# An antibody Fv against a Bacillota 8-oxo-dGTP diphosphatase

The surface this antibody covers on 8-oxo-dGTP diphosphatase from Bacillota has two parts: a short helix carrying lysine and arginine side chains, and neighbouring strands with aromatic and aliphatic ones. All structures and binding effects described here are computed, and none has been measured.

Target sequence: MNAAERTVAAVKGVIVNEGKILMVQRSAQDETGAGSWECPGGKIDFGEELEAALVREIREETGITVQVENILYASSFQTDPSRQVVLLTYLCRTQEQDVTLSPEHAHYLWASKEQAKRKMPAAILEDFEKHGVFELREWENE

Starting Fv: VH: QVQLVQSGAELKKPGASVKLSCKASGYTFTEHHISWVKQATGQGLEWIGEINPQSGSTYYNEKFKGRATLTADKSTSTAYMELRSLRSEDSAVYFCAREDYTFWMDIWGTGTTVTVSS VL: DIQMTQSPSSLSASVGDRVTITCKASDHINNLLAWYQQKPGQAPRLLISGASTRATGVPSRFSGSGTGKDYTLTISSLQPEDFATYYCQQDFGDTITFGGGTKVEIK

Modelled complex:
Amino acid sequence: MNAAERTVAAVKGVIVNEGKILMVQRSAQDETGAGSWECPGGKIDFGEELEAALVREIREETGITVQVENILYASSFQTDPSRQVVLLTYLCRTQEQDVTLSPEHAHYLWASKEQAKRKMPAAILEDFEKHGVFELREWENE
Amino acid sequence: QVQLVQSGAELKKPGASVKLSCKASGYTFTEHHISWVKQATGQGLEWIGEINPQSGSTYYNEKFKGRATLTADKSTSTAYMELRSLRSEDSAVYFCAREDYTFWMDIWGTGTTVTVSS
Amino acid sequence: DIQMTQSPSSLSASVGDRVTITCKASDHINNLLAWYQQKPGQAPRLLISGASTRATGVPSRFSGSGTGKDYTLTISSLQPEDFATYYCQQDFGDTITFGGGTKVEIK
Repeated sequence: MNAAERTVAAVKGVIVNEGKILMVQRSAQDETGAGSWECPGGKIDFGEELEAALVREIREETGITVQVENILYASSFQTDPSRQVVLLTYLCRTQEQDVTLSPEHAHYLWASKEQAKRKMPAAILEDFEKHGVFELREWENE
Repeated sequence: QVQLVQSGAELKKPGASVKLSCKASGYTFTEHHISWVKQATGQGLEWIGEINPQSGSTYYNEKFKGRATLTADKSTSTAYMELRSLRSEDSAVYFCAREDYTFWMDIWGTGTTVTVSS
Repeated sequence: DIQMTQSPSSLSASVGDRVTITCKASDHINNLLAWYQQKPGQAPRLLISGASTRATGVPSRFSGSGTGKDYTLTISSLQPEDFATYYCQQDFGDTITFGGGTKVEIK
């Protein structure tokens, strides 16, 4: 193994409320993915439990508190030749709709299924399709 | 230079169909959605729908669903809009527009005038 | 669908005037709003995205502001080339919708 090569873990939440999911748009000042729409989440701190990390990241980024339900899928990708991200994507629920964004995000949207398909980057869409995220019953307003 | 070149004017009778083209150049065609927008004479702008050229996925204004069909040809970097069962109120200029990475229409085509008359 | 109501529908102003155009959404749109300029016989041109971000190459005399349902495009010092119709557009709802337009005429 090359000493410069690193694997990091990150968590993301598919946060459902009333048939919609929370999407956030990266700030124009972000070095990676400026202006891209994504699910909230972030890197795990050393020693941190996965679901606790996700609740913390979502609260920091959006000001809302979520209940983590279950993992939807895991994926991995490289951000450069020496850095791999292992991403764990969870289903989350909340009753809170009032979002207060941290500075790394410019806008948010409670997205319908069609809006999510329209706005998500291709890689995320491929994962959502592959893992049946668009088939979740949570898209139906219950 | 980033450019969207649209096909020429069309004169059609009621009940006919029209298929408009929008050829992209100067950027990677598959990395940007293409929207279609209608502007009738003396009227404002109306969104018809959009297509993701990478996947072929389409998203329609419900008003046009069932009459409009959006397609894209990756090999020619060309988006198409077909509008069926034309009526006089379909007489308009039809624009294609590229969406930037944040989904705002940053580059617009030249527009195609469609005239529907008996 | 979210309706976008622009006002005024038209105005006349002199070179150098400050011009303000408003756009009211029928529901909160969370700053997911753009402004476009369209000159006669031409395609629209993006001026402002995200309620307040100027597009590349747009002069600094154009600025956007607003929150919630109420948004404003301001031209701080009107120039002869600013004769055009201006449209707002939202992308918060499932369907993209535009305002009815504001025609700006130079005296």

Residues are numbered sequentially along each chain, without an antibody numbering scheme. Each candidate is built on, and compared with, the parent sequence, meaning the best design so far.

## Around the target's basic helix

The first candidate is light-chain D91S, in CDR-L3, where Asp91 forms salt bridges with the target's Arg118 and Lys119. Benchmarked against the parent sequence, the variant ranks far lower for predicted binding. No reliable complex emerges, so its contacts cannot be read. Serine is short and neutral, and presumably leaves the two positive charges poorly compensated.

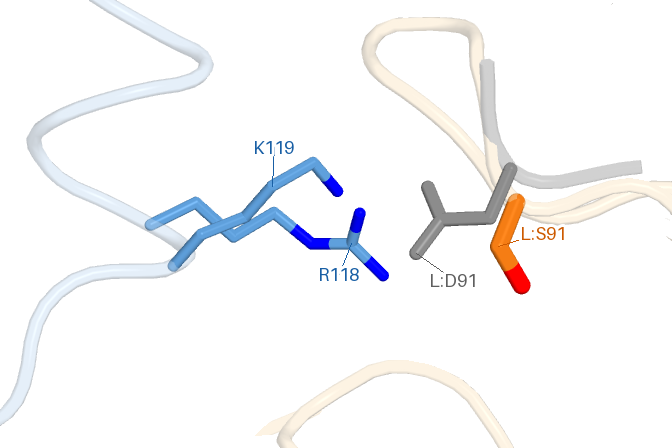
Light-chain D91S beside target Arg118 and Lys119, with the old side chain gray, the new one orange and target residues blue. Dashes in these pictures mark polar contacts in a single prediction; the text goes by what most predictions agree on, which may be fewer bonds.

Heavy-chain Y59H alters CDR-H2, where Tyr59 lies against the target's Lys117 and Arg118 and hydrogen-bonds to the Lys117 backbone. Put simply, the binder is predicted to stick much less tightly. Its placement becomes uncertain. Histidine's smaller ring may neither reach that backbone nor cover the long basic side chains.

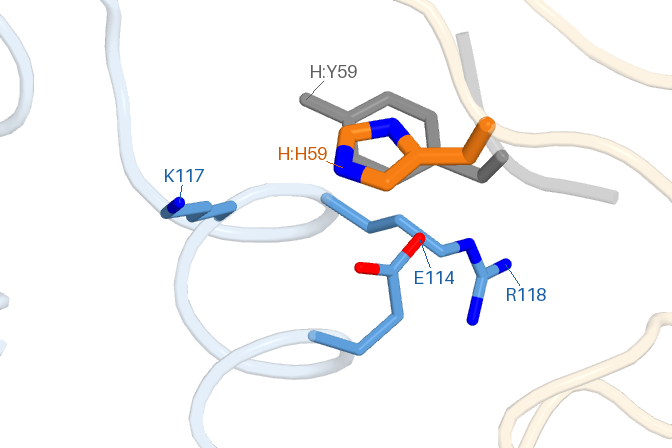
Heavy-chain Y59H near target Glu114, Lys117 and Arg118.

## Where CDR-L3 meets helix and strand

Light-chain F92H replaces a phenylalanine that rests on the target's Leu109 while its backbone hydrogen-bonds to Gln115. Predicted affinity rises sharply, and this candidate becomes the parent sequence. His92 makes the same contacts, so they do not explain the gain. A smaller, more polar ring may simply suit a site between a leucine and a glutamine.

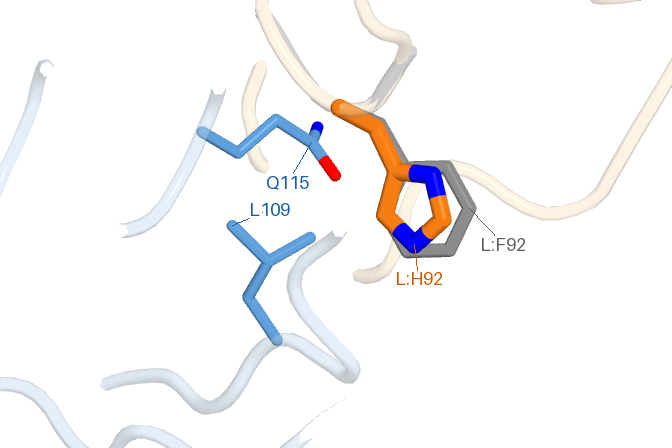
Light-chain F92H with target Leu109 and Gln115.

Next door, light-chain G93L changes a glycine whose backbone also hydrogen-bonds to the target's Gln115. With G93L introduced, computed affinity falls steeply. Leu93 loses that bond and only grazes Gln115 and Arg118, although light-chain Asn30 gains a bond to the backbone of target Tyr108. Glycine permits close approaches and backbone angles that leucine does not, and the loop may depend on them.

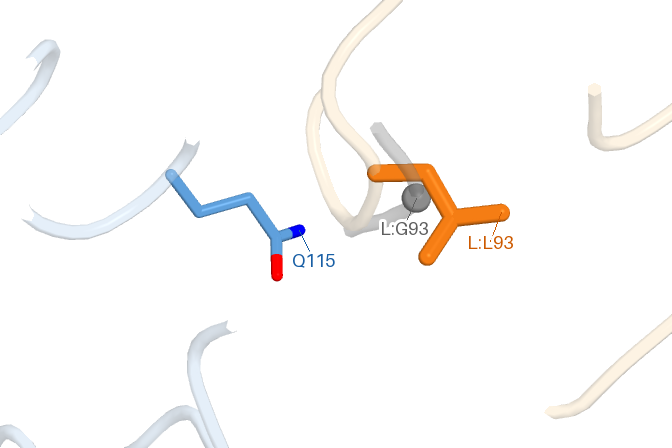
Light-chain G93L beside target Gln115.

## The Trp37 region and the flanking contacts

Heavy-chain F103Y adds a hydroxyl to a CDR-H3 ring that sits against the target's Trp37, Arg118 and Lys119. The variant is expected to bind much less strongly. Tyr103 keeps Trp37 and Lys119 and hydrogen-bonds to the Lys119 backbone, and the light-chain Asp91 backbone gains a bond to Lys119. However, both Tyr103 and heavy-chain His33 lose contact with Arg118. The longer side chain may unsettle the fit by more than the new bonds repay.

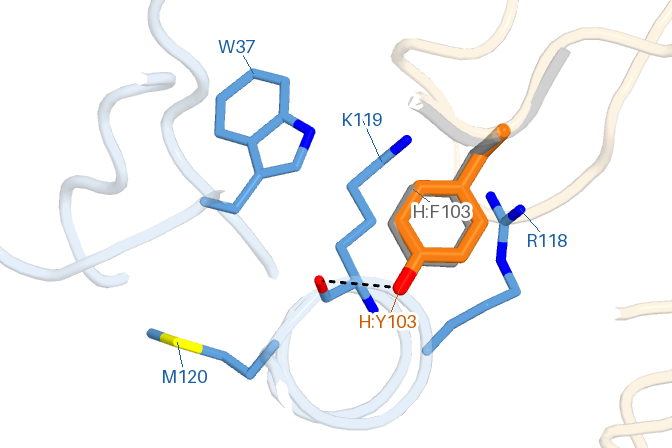
Heavy-chain F103Y among target Trp37, Arg118, Lys119 and Met120.

Light-chain L32R/D94L changes two loops. Leu32, in CDR-L1, nestles against the target's Trp37, His107 and Leu109, while Asp94 hydrogen-bonds to Ser112. In the model, this binder appears to hold the target far less tightly. It docks differently, with Arg32 just brushing Gln115 and Leu94 lying against Glu114 and Lys117. Putting a charge on a largely nonpolar patch and removing a hydrogen bond could each hurt, but their effects cannot be separated.

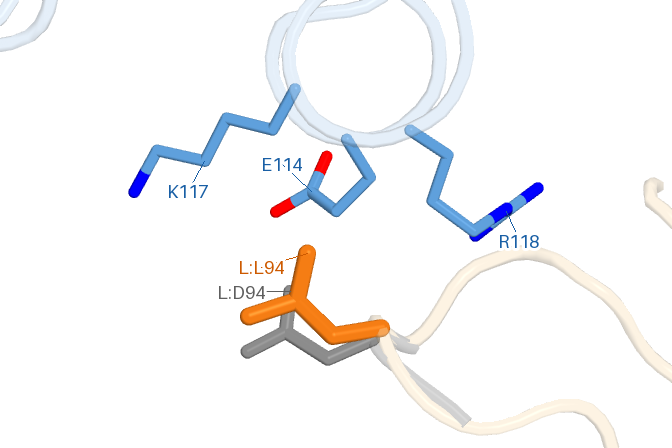
Light-chain D94L near target Glu114, Lys117 and Arg118, with the old binder superimposed on the new pose.

Heavy-chain Y59E puts an acid in place of the tyrosine covering the target's Lys117 and Arg118. Against the parent sequence, it ranks far lower for computed binding, and the model finds no dependable arrangement. Opposite charge alone seems a poor substitute for a broad ring, and the target's nearby Glu114 may repel the newcomer.

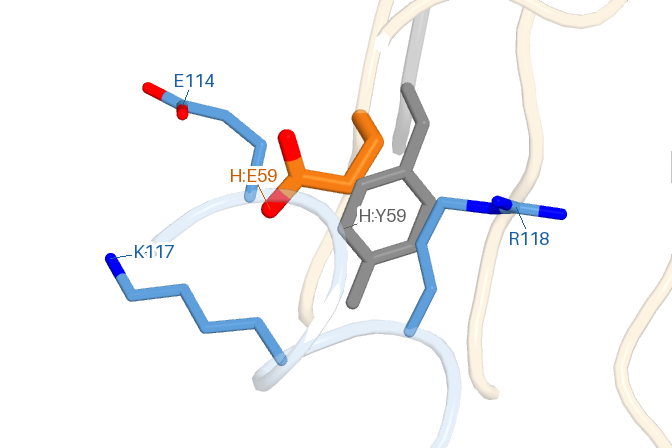
Heavy-chain Y59E near target Glu114, Lys117 and Arg118.

Light-chain G50T adds a side chain in CDR-L2, where Gly50 only skims the target's His107. The prediction is that the binder sticks much less tightly. Thr50 makes fuller contact with His107, and light-chain Asn30 bonds to the target's Tyr108 backbone, but heavy-chain His33 parts from Arg118. Added bulk at one edge may shift the whole Fv.

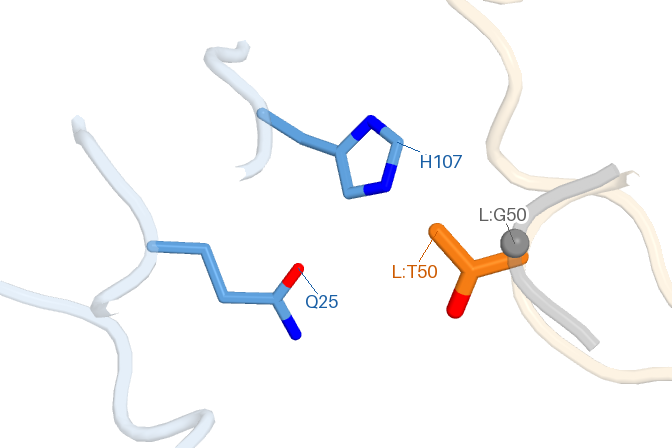
Light-chain G50T with target Gln25 and His107.

Light-chain L32F enlarges the leucine that meets the target's Trp37, His107 and Leu109. Modelled affinity falls steeply, and no trustworthy pose remains. Phenylalanine is also hydrophobic, so the site seems to select for leucine's size and shape as well as its nonpolar character.

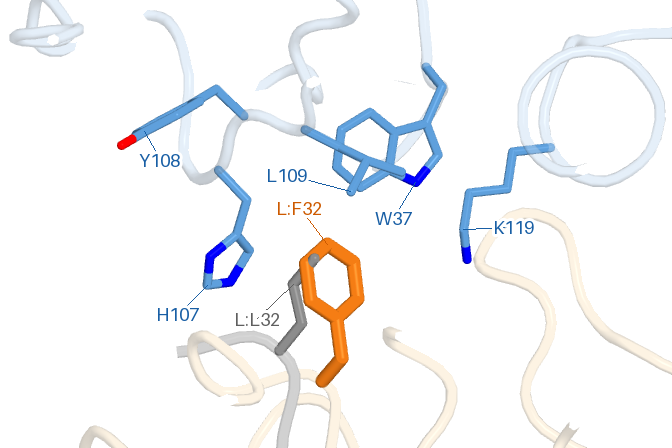
Light-chain L32F among target Trp37, His107, Tyr108, Leu109 and Lys119.

## The heavy-chain loops along the helix and strands

Heavy-chain Y59R exchanges the ring on the target's Lys117 and Arg118 for a long cation. With Y59R introduced, predicted affinity falls. Arg59 contacts Glu114 and Arg118, but brings like charges together and lacks the Lys117 backbone bond. Elsewhere, heavy-chain Glu99 gains a salt bridge to Arg118, the backbone bond to Gln115 passes from light-chain His92 to Asp91, and light-chain Asp94 nears the target's acidic Glu114. Repulsion and the missing ring plausibly outweigh the additions.

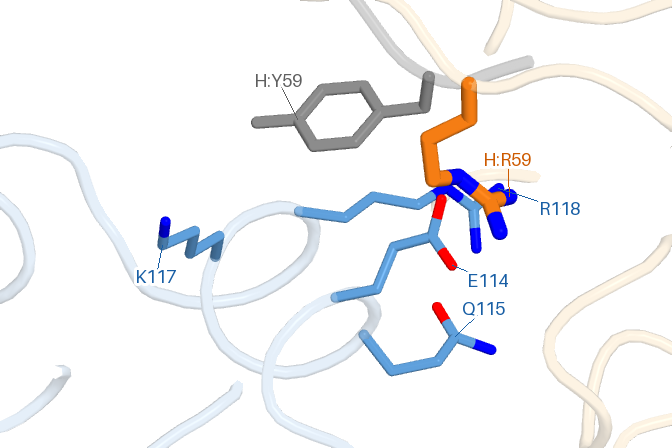
Heavy-chain Y59R with target Glu114, Gln115, Lys117 and Arg118.

Heavy-chain Y101L/F103H changes two CDR-H3 residues: Tyr101, which grazes the target's Gly35, and Phe103, which meets Trp37, Arg118 and Lys119. The variant is predicted to bind more strongly, and both substitutions join the parent sequence. Leu101 remains marginal. His103 leans on Lys119 and hydrogen-bonds to its backbone, while the light-chain Asp91 backbone also bonds to Lys119. F103Y made similar bonds and fared badly, so they are not enough alone. Histidine may supply them with less crowding, but neither substitution is tested by itself.

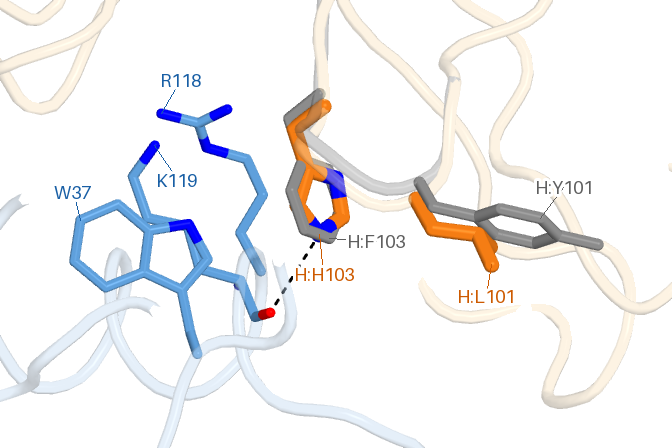
Heavy-chain Y101L/F103H with target Trp37, Arg118 and Lys119.

Heavy-chain E50Q neutralises a CDR-H2 glutamate that lies against the target's Arg118 and forms a salt bridge with it. The modelled binder appears to hold less tightly. Gln50 keeps the contact without the bridge. Heavy-chain Tyr59 loses its Lys117 backbone bond and meets Glu114, while light-chain Asp94 slips from Gln115 toward Glu114 and the light-chain Asp91 backbone bonds to Gln115. Since glutamine and glutamate are similar in shape, the charge is probably what matters.

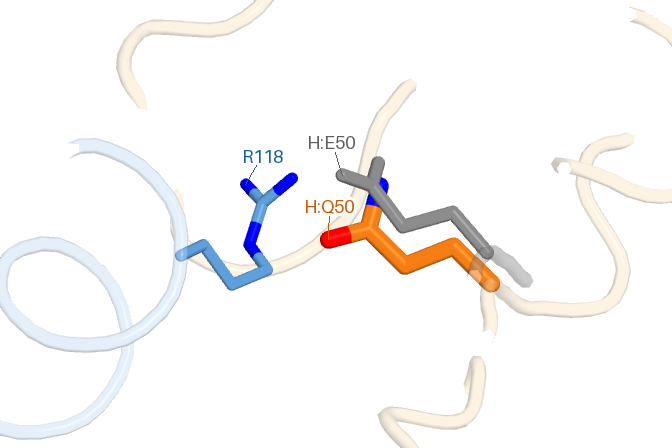
Heavy-chain E50Q beside target Arg118.

Heavy-chain T102S removes a methyl group from a CDR-H3 threonine resting on the target's Gln25 and Gly35. Benchmarked against the parent sequence, it ranks higher for predicted binding and is carried forward. Ser102 hydrogen-bonds to Gln25 and to the Gly35 backbone. Without the methyl, the hydroxyl seems freer to turn toward these polar partners.

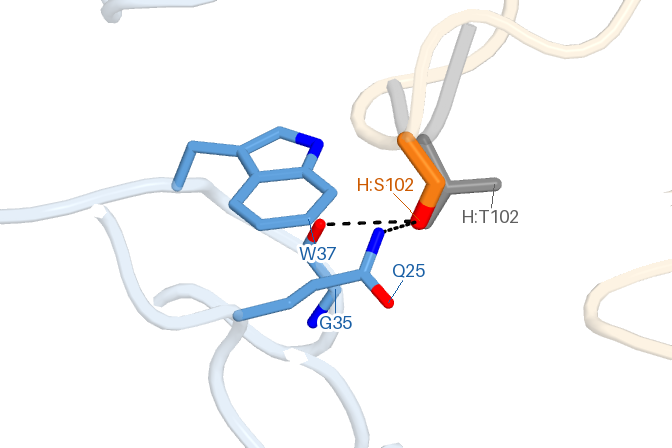
Heavy-chain T102S with target Gln25, Gly35 and Trp37.

## The rim around Gln115 and Arg118

Heavy-chain Y59R is now tested with the altered CDR-H3, again replacing the tyrosine on the target's Lys117 and Arg118. This binder is expected to stick much less tightly. Arg59 again sits close to the like charge of Arg118, and heavy-chain Glu99 again bridges to that arginine. Heavy-chain His103 moves its hydrogen bonding from Lys119 to Arg118, and light-chain Asp94 leaves Gln115. The penalty is larger this time, perhaps because the rearrangement also disturbs CDR-H3.

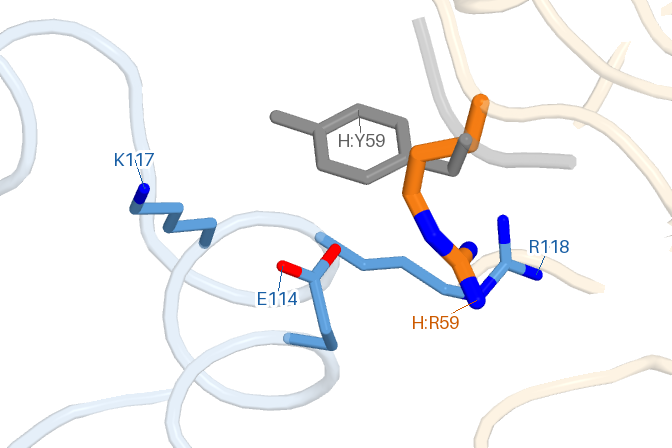
Heavy-chain Y59R near target Glu114, Lys117 and Arg118.

Light-chain D91S also returns, with Asp91 now adding a backbone bond to the target's Lys119 to its salt bridges with Arg118 and Lys119. Computed affinity falls sharply. Ser91 keeps only the backbone bond, and light-chain Gly93 and Asp94 lose their contacts with Gln115. The carboxylate seems to anchor CDR-L3 as well as balance the charge.

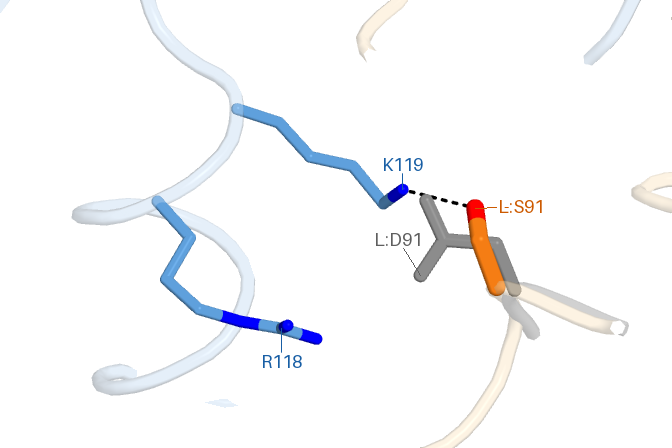
Light-chain D91S beside target Arg118 and Lys119.

Light-chain D94N/I96L makes two conservative changes in CDR-L3. Asp94 hydrogen-bonds to the target's Ser112 and rests on Gln115, while Ile96 just reaches Arg118. With both introduced, predicted affinity holds about steady, and the parent sequence stays. Asn94 and Leu96 reproduce those contacts, suggesting that position 94 can do its job without a charge, unless the two effects cancel.

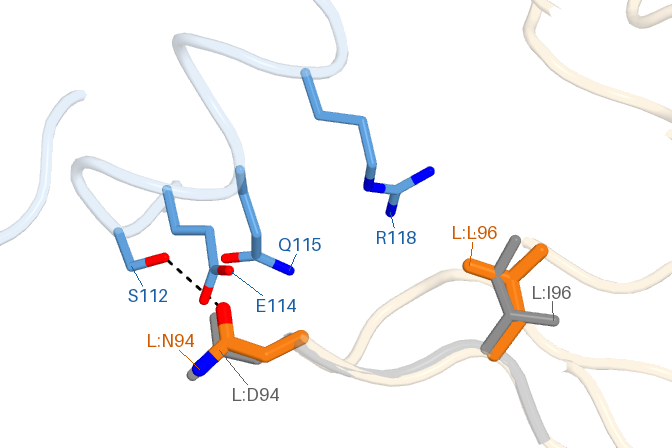
Light-chain D94N/I96L with target Ser112, Glu114, Gln115 and Arg118.

Heavy-chain Y59W places a larger ring where tyrosine covers the target's Lys117 and Arg118 and bonds to the Lys117 backbone. The variant is predicted to bind about as strongly, so tyrosine is retained. Trp59 covers the same residues and hydrogen-bonds instead to the side chain and backbone of Glu114. A large aromatic with a hydrogen-bond donor appears to be what tyrosine and tryptophan offer and histidine, glutamate and arginine do not.

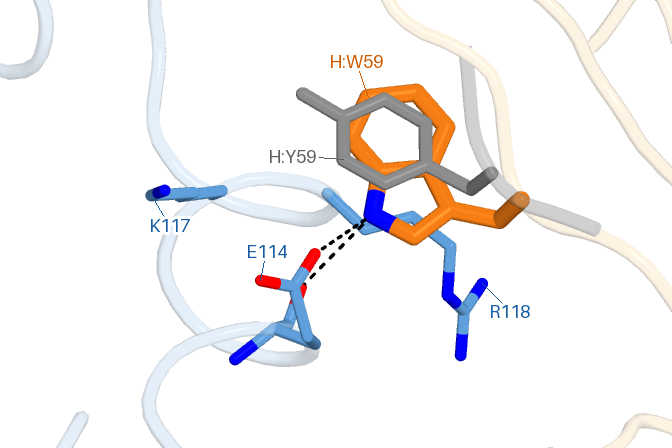
Heavy-chain Y59W with target Glu114, Lys117 and Arg118.

## The interface as a whole

The best design carries light-chain F92H and heavy-chain Y101L/T102S/F103H. Its predicted binding is far better than that of the starting Fv, and its interface is modelled with confidence.

Final Fv: VH: QVQLVQSGAELKKPGASVKLSCKASGYTFTEHHISWVKQATGQGLEWIGEINPQSGSTYYNEKFKGRATLTADKSTSTAYMELRSLRSEDSAVYFCAREDLSHWMDIWGTGTTVTVSS VL: DIQMTQSPSSLSASVGDRVTITCKASDHINNLLAWYQQKPGQAPRLLISGASTRATGVPSRFSGSGTGKDYTLTISSLQPEDFATYYCQQDHGDTITFGGGTKVEIK

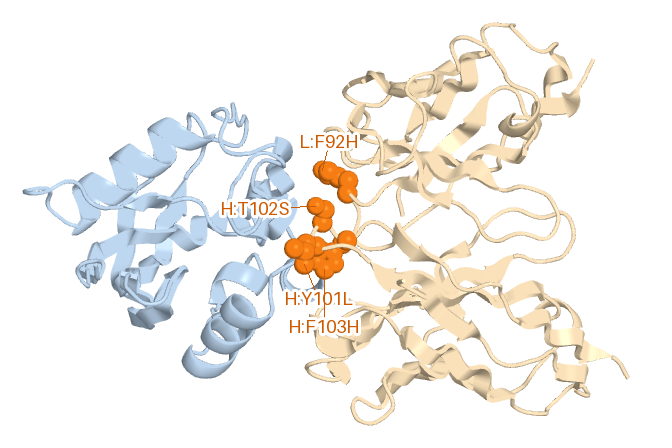
The whole final complex, with the target pale blue, the binder pale orange and side chains that differ from the start as orange spheres.

The predictions favor an interface centred on the target's Arg118 and Lys119, answered by acids at light-chain 91 and heavy-chain 50, with heavy-chain His33 against Arg118. Heavy-chain 59 is best served by tyrosine or tryptophan lying across Lys117 and Arg118.

On the strands, they favor leucine at light-chain 32 for the Trp37, His107 and Leu109 patch, and serine at heavy-chain 102 for Gln25 and Gly35. Histidine suits light-chain 92 and, at least alongside Leu101, heavy-chain 103. Light-chain 94 can be aspartate or, as tested with Leu96, asparagine, either bonding to the target's Ser112.

They disfavor neutralising either acid facing Arg118, putting a charge or a small ring at heavy-chain 59, and adding bulk at heavy-chain 103, light-chain 32 or the light-chain glycines 50 and 93. On this surface, a new contact seems worth little if it displaces those already holding the helix.